Substitutions in a minibinder against acylphosphatase

The target is acylphosphatase from Candidatus Gottesmanbacteria.

Target sequence: MDKSIKRVHVYISGEVTGVGFRSWTLHNARKLGLIGWVKNTADSKVEAVFEGVKDRLCNMIKKCKKGPEVSFVESVDEQWQEAKGEFQTFEIRS

Starting binder sequence: QNLEAMSPEQLQALLLQLLEQNGLPASDADYYRMIYQDYRSGDISEFTFRFFARRAIERLQAGDFTEDVDDEKRRRRRAARRRQQQ

Structure prediction before any mutation:
């Protein structure tokens, strides 16, 4: 099954708040079968944690580097980790 | 049809109708419902919502049934085509 389950913690910088990034992330993460969460940070970044199969995580990160059409992504900081098994779904955090 | 004259509610209704008429998955409709809720909650502006909705409607009416997920290559091709048409 999914022997290569990984976790990635990302911070997404640019013109990324007020552009529907969180909803876009939830939509795409669910389509890729990923679990975790996404939120806006106080310093106007988008922060997310994804758990799932490594190839699907790589696809998700590639998508995050583009973002939704109205956004402008300057950078995606990635921190790869072993999965902790703490999530059941993908959700938007406030 | 004059998209500029439509209210956000009218644009949303048209978009959902086009998604259904073209047989697109329920998950695409759910995504555009989430975008509309972002507008209603104030997370995105009316201008931003209108941009999402109009782009989606225009793609569906032109026969492009891909999601509006930004593909940088596709964006470059569209921009190049618009310049050539001038």
């Amino acid at each position: 099954m999914d022997k290569s389950i990984k976790r990635v913690h990302v911070y997404i910088s640019g013109e990324v708040t007020g552009v529907g990034f969180r909803s876009w992330t939830l939509h795409n993460a669910r389509k890729l079968g990923l679990i975790g969460w996404v939120k806006n940070t106080a310093d106007s970044k988008v922060e997310a944690v994804f758990e799932g199969v490594k190839d699907r995580l790589c696809n998700m990160i590639k998508k995050c580097k583009k973002g939704p059409e109205v956004s402008f992504v300057e950078s995606v900081d990635e921190q790869w980790q072993e999965a902790k098994g703490e999530f059941q779904t993908f959700e938007i955090r406030s | 049809q004059n998209l500029e004259a439509m209210s956000p509610e009218q644009l949303q209704a048209l978009l959902l109708q086009l998604l259904e008429q073209n047989g697109l998955p329920a998950s695409d409709a759910d995504y555009y419902r989430m975008i509309y809720q972002d507008y209603r909650s104030g997370d995105i502006s009316e201008f931003t919502f209108r941009f999402f909705a109009r782009r989606a409607i225009e793609r569906l009416q032109a026969g492009d049934f891909t999601e509006d997920v930004d593909d940088e290559k596709r964006r470059r091709r569209r921009a190049a085509r618009r310049r050539q048409q001038q």

Every structure and outcome here comes from computational prediction, and none was measured in an assay.

1. D38→Q, in helix 2 of the binder, is predicted to weaken binding. In the starting design D38 hydrogen bonds to target S23, whereas the mutant cannot be placed reliably on the target. Glutamine can also form hydrogen bonds, so the site probably depends on aspartate's shorter reach or its charge. The starting sequence remains the working design.

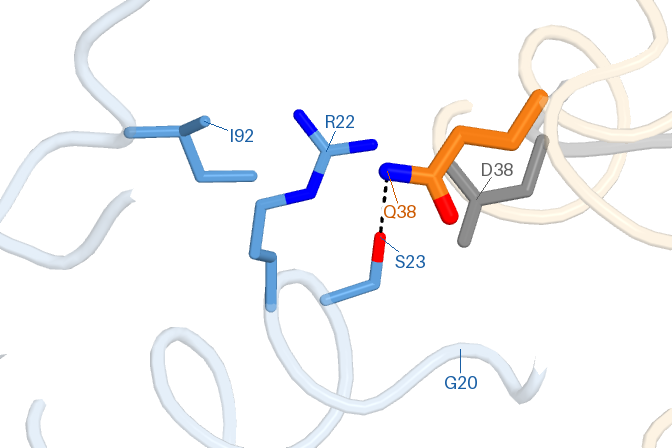
D38→Q near target G20, R22, S23 and I92, with the old side chain in gray, the new one in orange and target residues in blue. Each close-up shows one of several predicted models, with close polar atoms joined by dashes; a bond that most other predictions lack is treated as absent in the text.

2. The loop substitutions I44→R and D70→A are together predicted to be damaging. I44 rests against target G18 and V19, while D70 only grazes target K66. The mutant has no dependable bound model and is dropped. A long, charged arginine on a small nonpolar patch is the likelier problem, though the two changes are not separated.

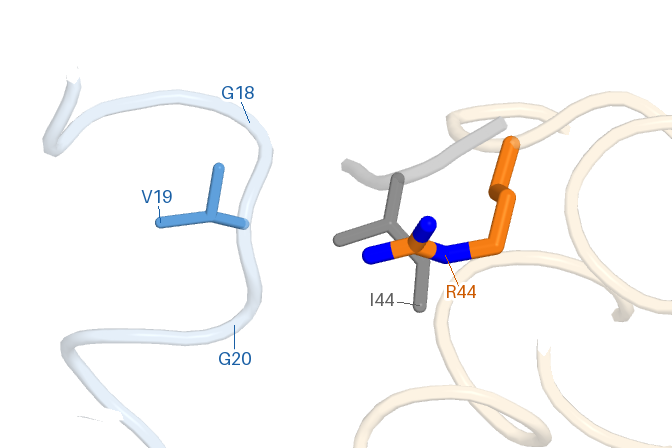
I44→R, overlaid on the earlier pose, beside target G18, V19 and G20.

3. D70→E with D71→V, where a binder loop runs into helix 4, is predicted to be tolerated, leaving binding about level. The faint contact between D70 and target K66 lapses, and position 71 holds no lasting contact before or after. Neither aspartate appears essential in this setting, and the working design stays as it is.

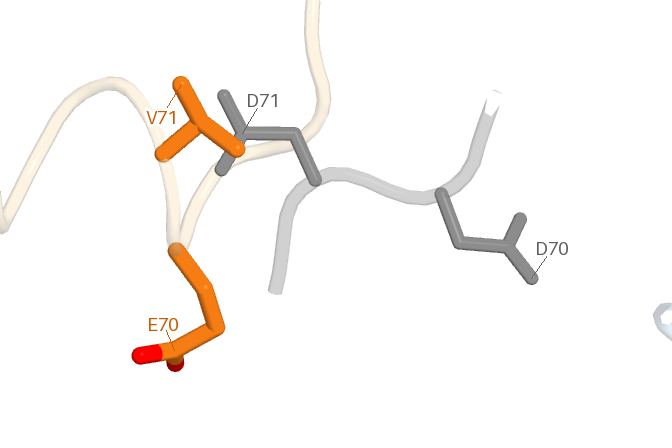
D70→E and D71→V, with the old binder overlaid on the new pose and no target residue near enough to draw.

4. Combining M34→Q in helix 2 with D70→I in the loop is predicted to diminish binding. M34 lies against target L26, a hydrophobic pairing that a polar amide would probably serve poorly, while D70 has only its light touch on target K66 to lose. The mutant's placement is uncertain, so blaming position 34 is an inference. Neither change is kept.

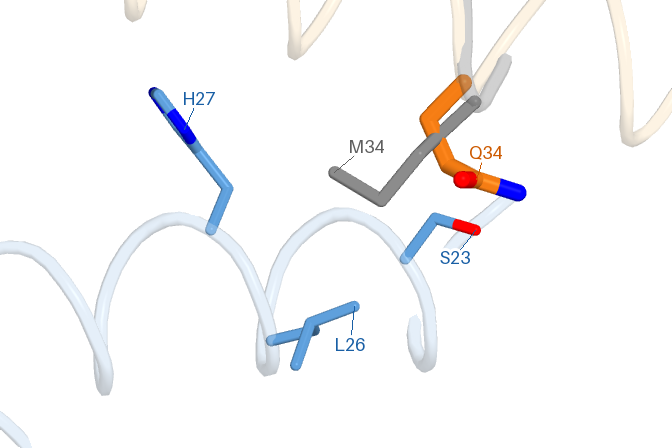
M34→Q with target S23, L26 and H27.

5. Y31→L in helix 2 plus R75→S in helix 4 is predicted to be damaging. Y31 spreads across S23, W24 and H27 on a target helix, whereas R75 has no regular partner on the target. No convincing complex emerges, and the pair is set aside. Leucine may be unable to cover the surface that the flat tyrosine ring does.

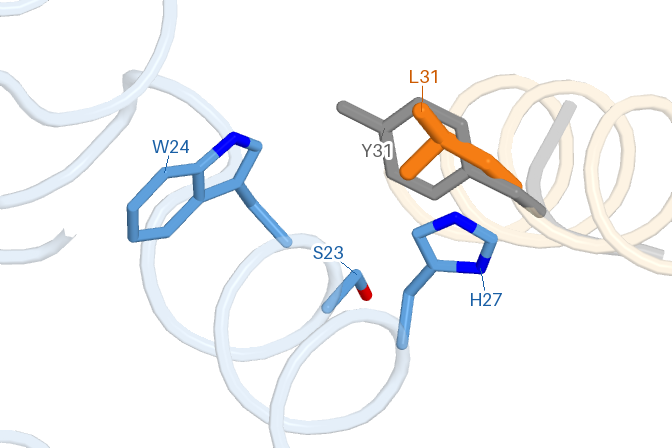
Y31→L with target S23, W24 and H27.

6. R59→H, in helix 3, is predicted to weaken binding. Binder R59 joins R55 in forming salt bridges to E69 on a target loop. Histidine is shorter and mostly uncharged at neutral pH, which may explain why the mutant finds no well-defined position. The working design keeps arginine.

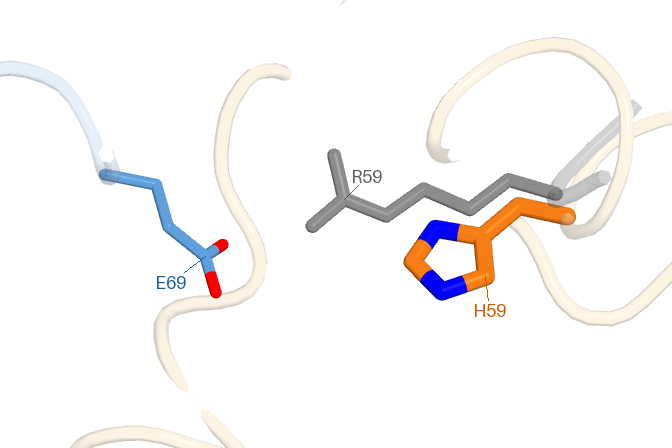
R59→H beside target E69.

7. The loop substitution D43→H is predicted to diminish binding. D43 forms a salt bridge with target R22, and histidine cannot supply that negative charge. Losing the bridge with nothing to offset it is a plausible cause, but the mutant complex is too uncertain to confirm this. The change is not kept.

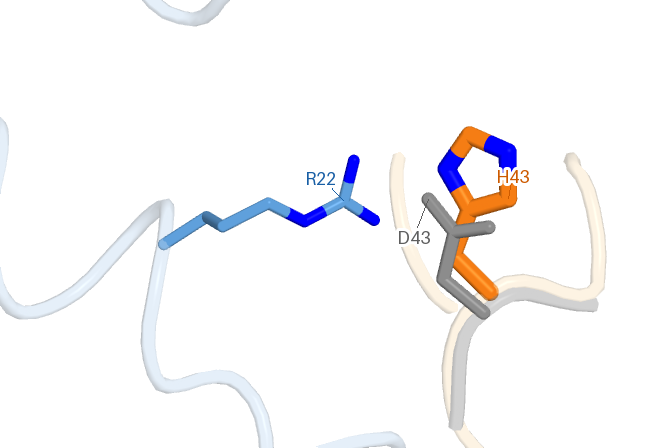
D43→H beside target R22.

8. D71→W, in helix 4, is predicted to be damaging. D71 makes no persistent target contact in the working design and the mutant lacks a reliable pose, so contacts do not explain the result. Since valine was tolerated here in mutant 3, tryptophan's bulk is a likelier cause than the lost charge. D71 stays.

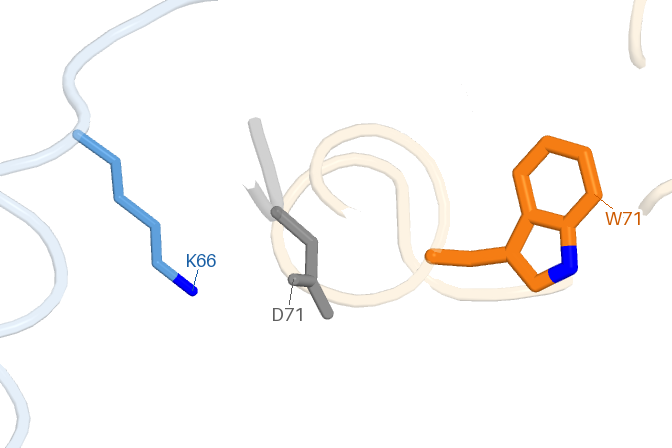
D71→W, overlaid on the earlier pose, near target K66.

9. R77→F, in helix 4, is predicted to boost binding greatly. The arginine had no stable hold on the target, but phenylalanine settles against target V70, and binder T48 now meets the same valine. The ring probably helps bury this hydrophobic side chain and anchors helix 4 to the target loop. This mutant becomes the working design.

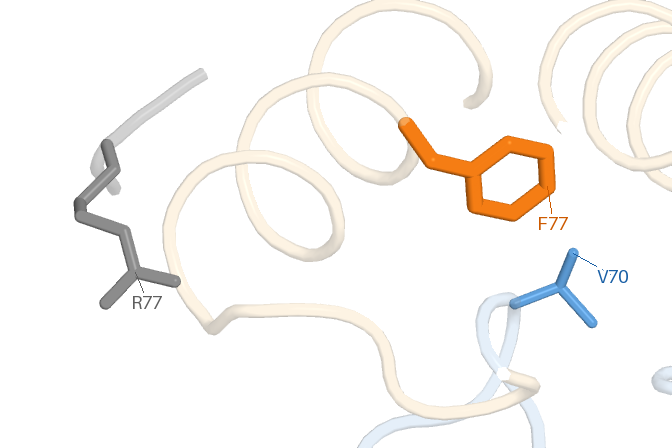
R77→F beside target V70, with the old binder overlaid on the new pose.

10. Y31→A in helix 2 with F52→I in helix 3 is predicted to weaken binding severely. Alanine removes the ring that covers target S23, W24 and H27, and isoleucine trims the side chain facing target P68 and V70. The mutant cannot be positioned with confidence and is discarded. Either loss of aromatic surface could matter, although mutant 5 also casts suspicion on position 31.

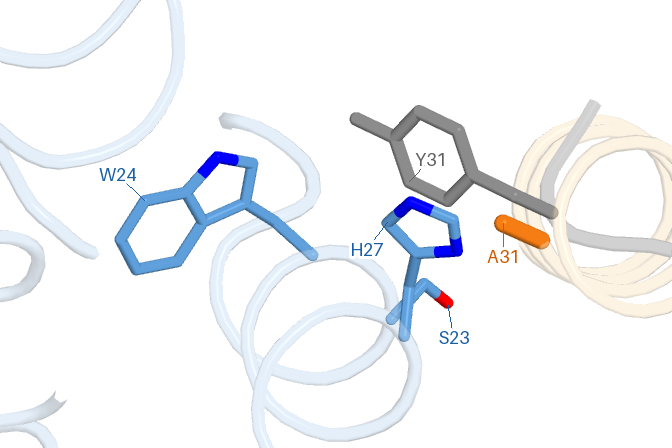
Y31→A with target S23, W24 and H27.

11. D43→I in a loop and K73→A in helix 4 are jointly predicted to be advantageous. Position 43 gives up its salt bridge and only skims target G18 and R22, while A73 sits against target E69, where lysine had no consistent contact. Binder V69 also gains contact with target K66, and D70 a backbone hydrogen bond to target E69. In exchange, I44 leaves target G18, and F51 and R59 leave target E69. A closer fit around the small alanine may outweigh these losses, but neither substitution is tested alone. Both are carried forward.

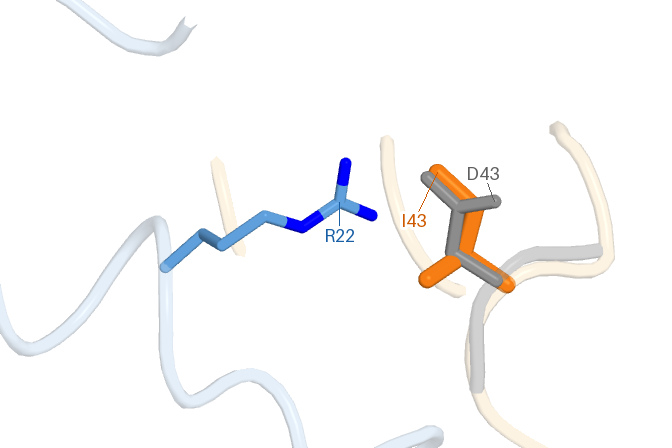
D43→I beside target R22.

12. F52→N in helix 3 plus R78→H in helix 4 is predicted to be highly damaging. F52 nestles against target P68 and V70, and the small, polar asparagine keeps neither contact. R78 pairs with target E15 and lies along target F72, whereas histidine only brushes these and nearby residues. Both hydrophobic packing and a charge pair suffer, so each change may contribute. Neither is kept.

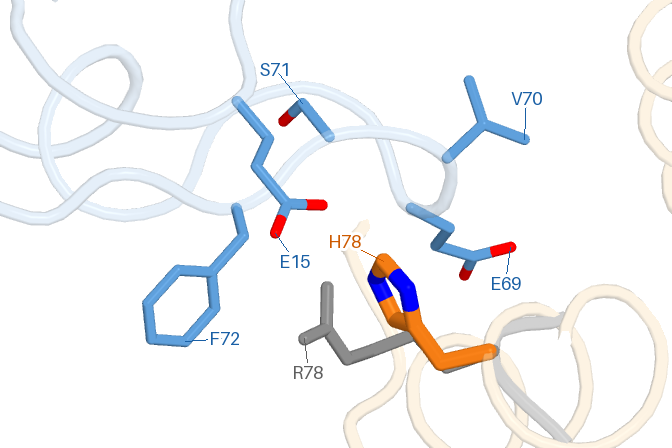
R78→H with target E15, E69, V70, S71 and F72.

13. Pairing Y31→T in helix 2 with V69→K in a binder loop is predicted to diminish binding sharply. Threonine is probably too small to replace tyrosine on the target helix. Binder V69 touches target K66 and E69, so lysine there could bring a positive charge close to K66. With no trustworthy model of the mutant complex, both explanations are tentative. The working design is unchanged.

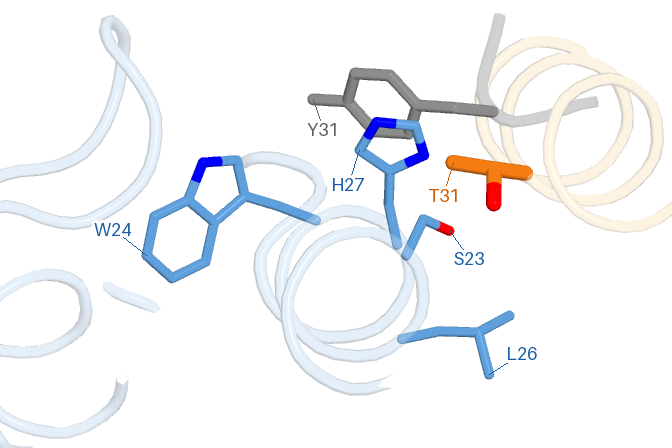
Y31→T with target S23, W24, L26 and H27.

14. D71→W and R74→N, both in helix 4, are predicted to weaken binding greatly. In the working design D71 now forms a salt bridge with target K66, which tryptophan replaces with glancing contacts. R74 hydrogen bonds to the target backbone at K66, P68 and S71 and leans on target E69, while the shorter asparagine bonds to the backbone at E69 and S71. Elsewhere, binder T48 loses target V70 and F52 loses target P68. Gains such as a restored bridge from R59 to target E69 apparently cannot make up for a looser grip on this loop, and the pair is dropped.

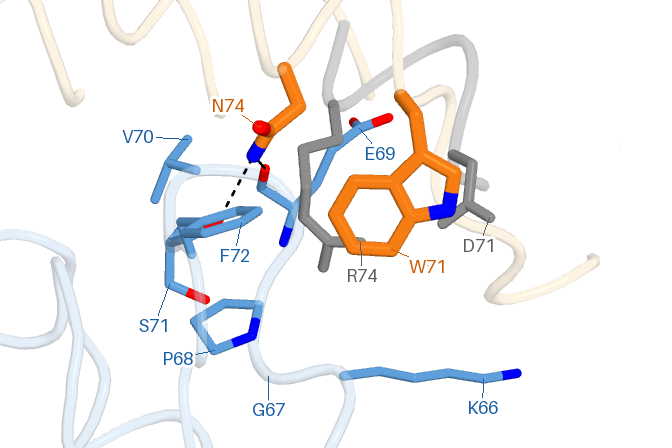
R74→N and D71→W along target residues K66 through F72.

15. R81→F, in helix 4, is predicted to be strongly damaging. It trades a salt bridge with target E15 for contact with target V70. Binder R82 takes over the bridge, but more distant contacts disappear: I44 with target V19, E67 with target H27, and V69 with target K66. Another ring at V70, which F77 already covers, may shift the whole binder. R81 is retained.

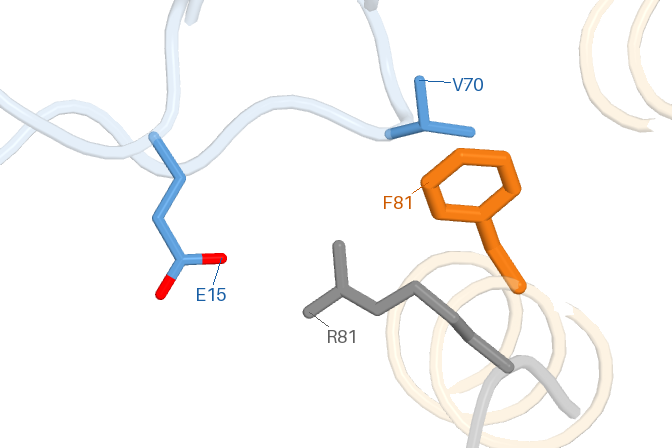
R81→F with target E15 and V70.

16. F52→I in helix 3 with D68→E in the following loop is predicted to strengthen binding. I52 keeps target V70 but releases target P68, and position 68 stays at the fringe of target E69. Meanwhile I44 regains target G18, and R59 recovers its salt bridge with target E69. The smaller hydrophobe may let helix 3 seat better, although D68→E could share the credit. Both enter the working design, and the result suggests that Y31→A was the main liability in mutant 10.

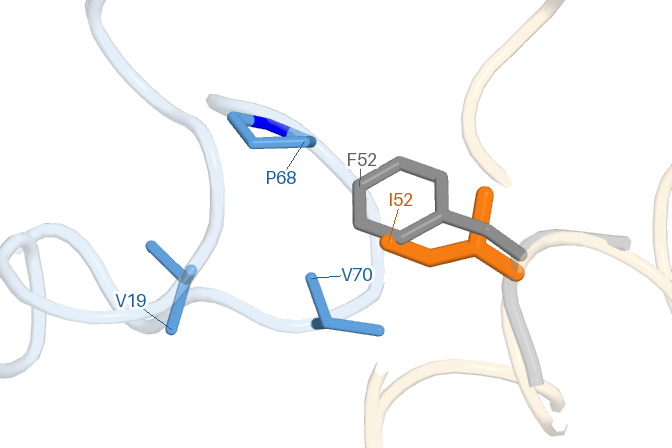
F52→I with target V19, P68 and V70.

17. The neighboring loop substitutions V69→R and D70→H are predicted to diminish binding. Arginine loses valine's contacts with target K66 and E69. Histidine lies against target K66, P68 and E69 and bonds to the backbone of target G67, and binder D28 picks up target H27. However, E67 lets go of target H27 and K31, and R59 of target E69. The new contacts seem to be worth less than those they displace, so the mutant is set aside.

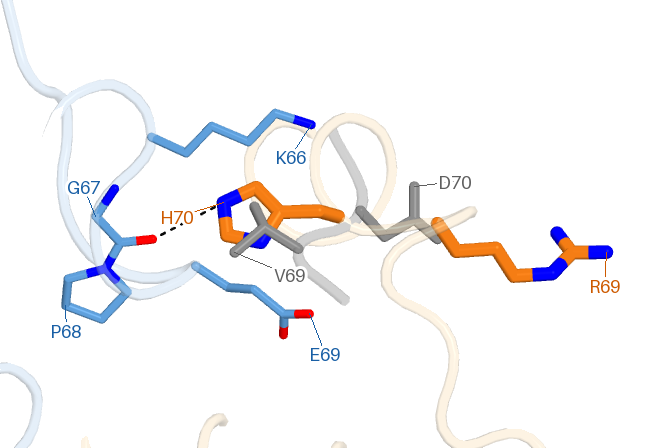
D70→H and V69→R with target K66, G67, P68 and E69.

18. The charge reversals E67→R in the loop and R78→E in helix 4 are predicted to be damaging. R67 keeps neither the hydrogen bond to target H27 nor the salt bridge to target K31. E78 places a negative charge beside target E15, formerly arginine's partner, and binder R59, D70 and A73 lose interactions with target E69. Charge mismatch at either site is a reasonable explanation, and neither change is adopted.

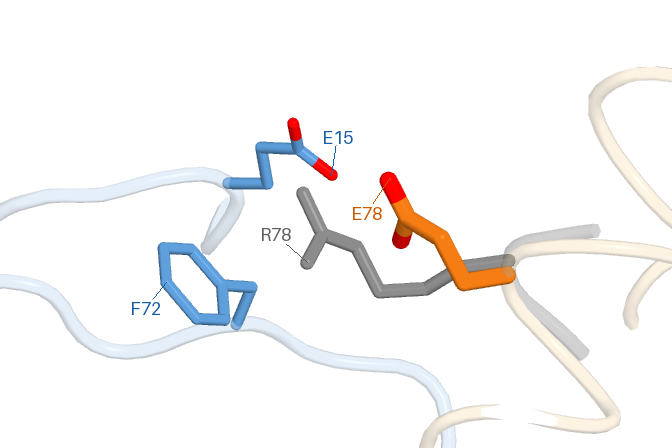
R78→E with target E15 and F72.

19. Y31→V in helix 2 with V69→T in the loop is predicted to weaken binding by a wide margin. V31 reaches target H27 but no longer S23 or W24. T69, though shaped like valine, is more polar and does not stay against target K66 and E69. Binder D38 switches from target S23 to R22, I44 loses target V19 and R59 loses target E69, suggesting a disturbance across the interface. The pair is not kept.

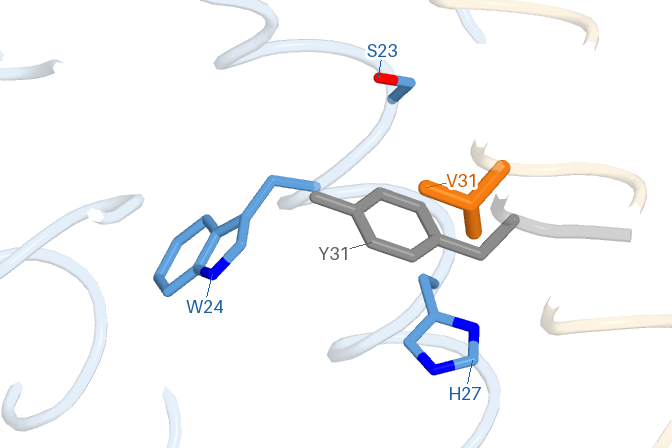
Y31→V with target S23, W24 and H27.

The best design overall is mutant 16, which carries D43→I, F52→I, D68→E, K73→A and R77→F. It is predicted to bind far better than the starting design, and its interface is modelled with confidence.

Final binder sequence: QNLEAMSPEQLQALLLQLLEQNGLPASDADYYRMIYQDYRSGIISEFTFRFIARRAIERLQAGDFTEEVDDEARRRFRAARRRQQQ

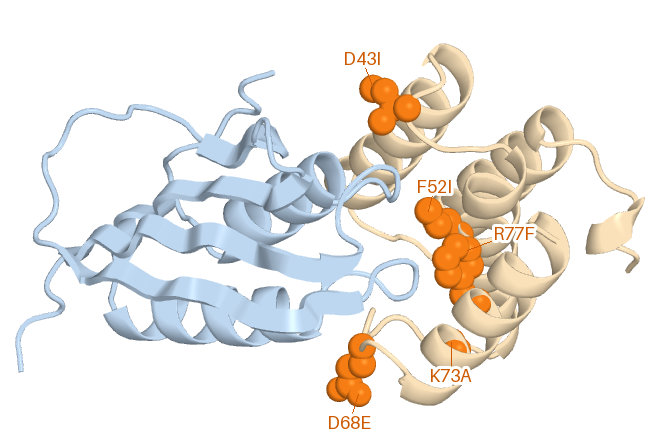
The whole final complex, with the target in pale blue, the binder in pale orange and side chains that differ from the start as orange spheres.

Along the target helix, the predictions favor a broad aromatic residue at binder position 31, a hydrophobic one at 34 against target L26, a short acid at 38 for target S23, and an acid at 67 for target H27 and K31. Every mutant that shrinks Y31 fares worse, though each carries a second substitution. Nearby, target G18 and V19 suit a nonpolar residue at 44.

On the target loop, the predictions favor surrounding V70 with binder T48, F51, I52 and F77, and F77 brings the one large gain traceable to a single substitution. Target E69 is best met by arginines at 55 and 59, with compact nonpolar residues at binder positions 69 and 73. An acid at 71 pairs with target K66, a long arginine at 74 reaches the loop backbone, and another at 78 engages target E15 and F72.

The changes to avoid are polar replacements at the hydrophobic contacts, shortened or charge-reversed salt bridge partners, tryptophan at 71 and phenylalanine at 81. The bridge from position 43 to target R22 can be given up, at least when isoleucine arrives together with A73. A new local contact is favored only when the interface as a whole stays well seated.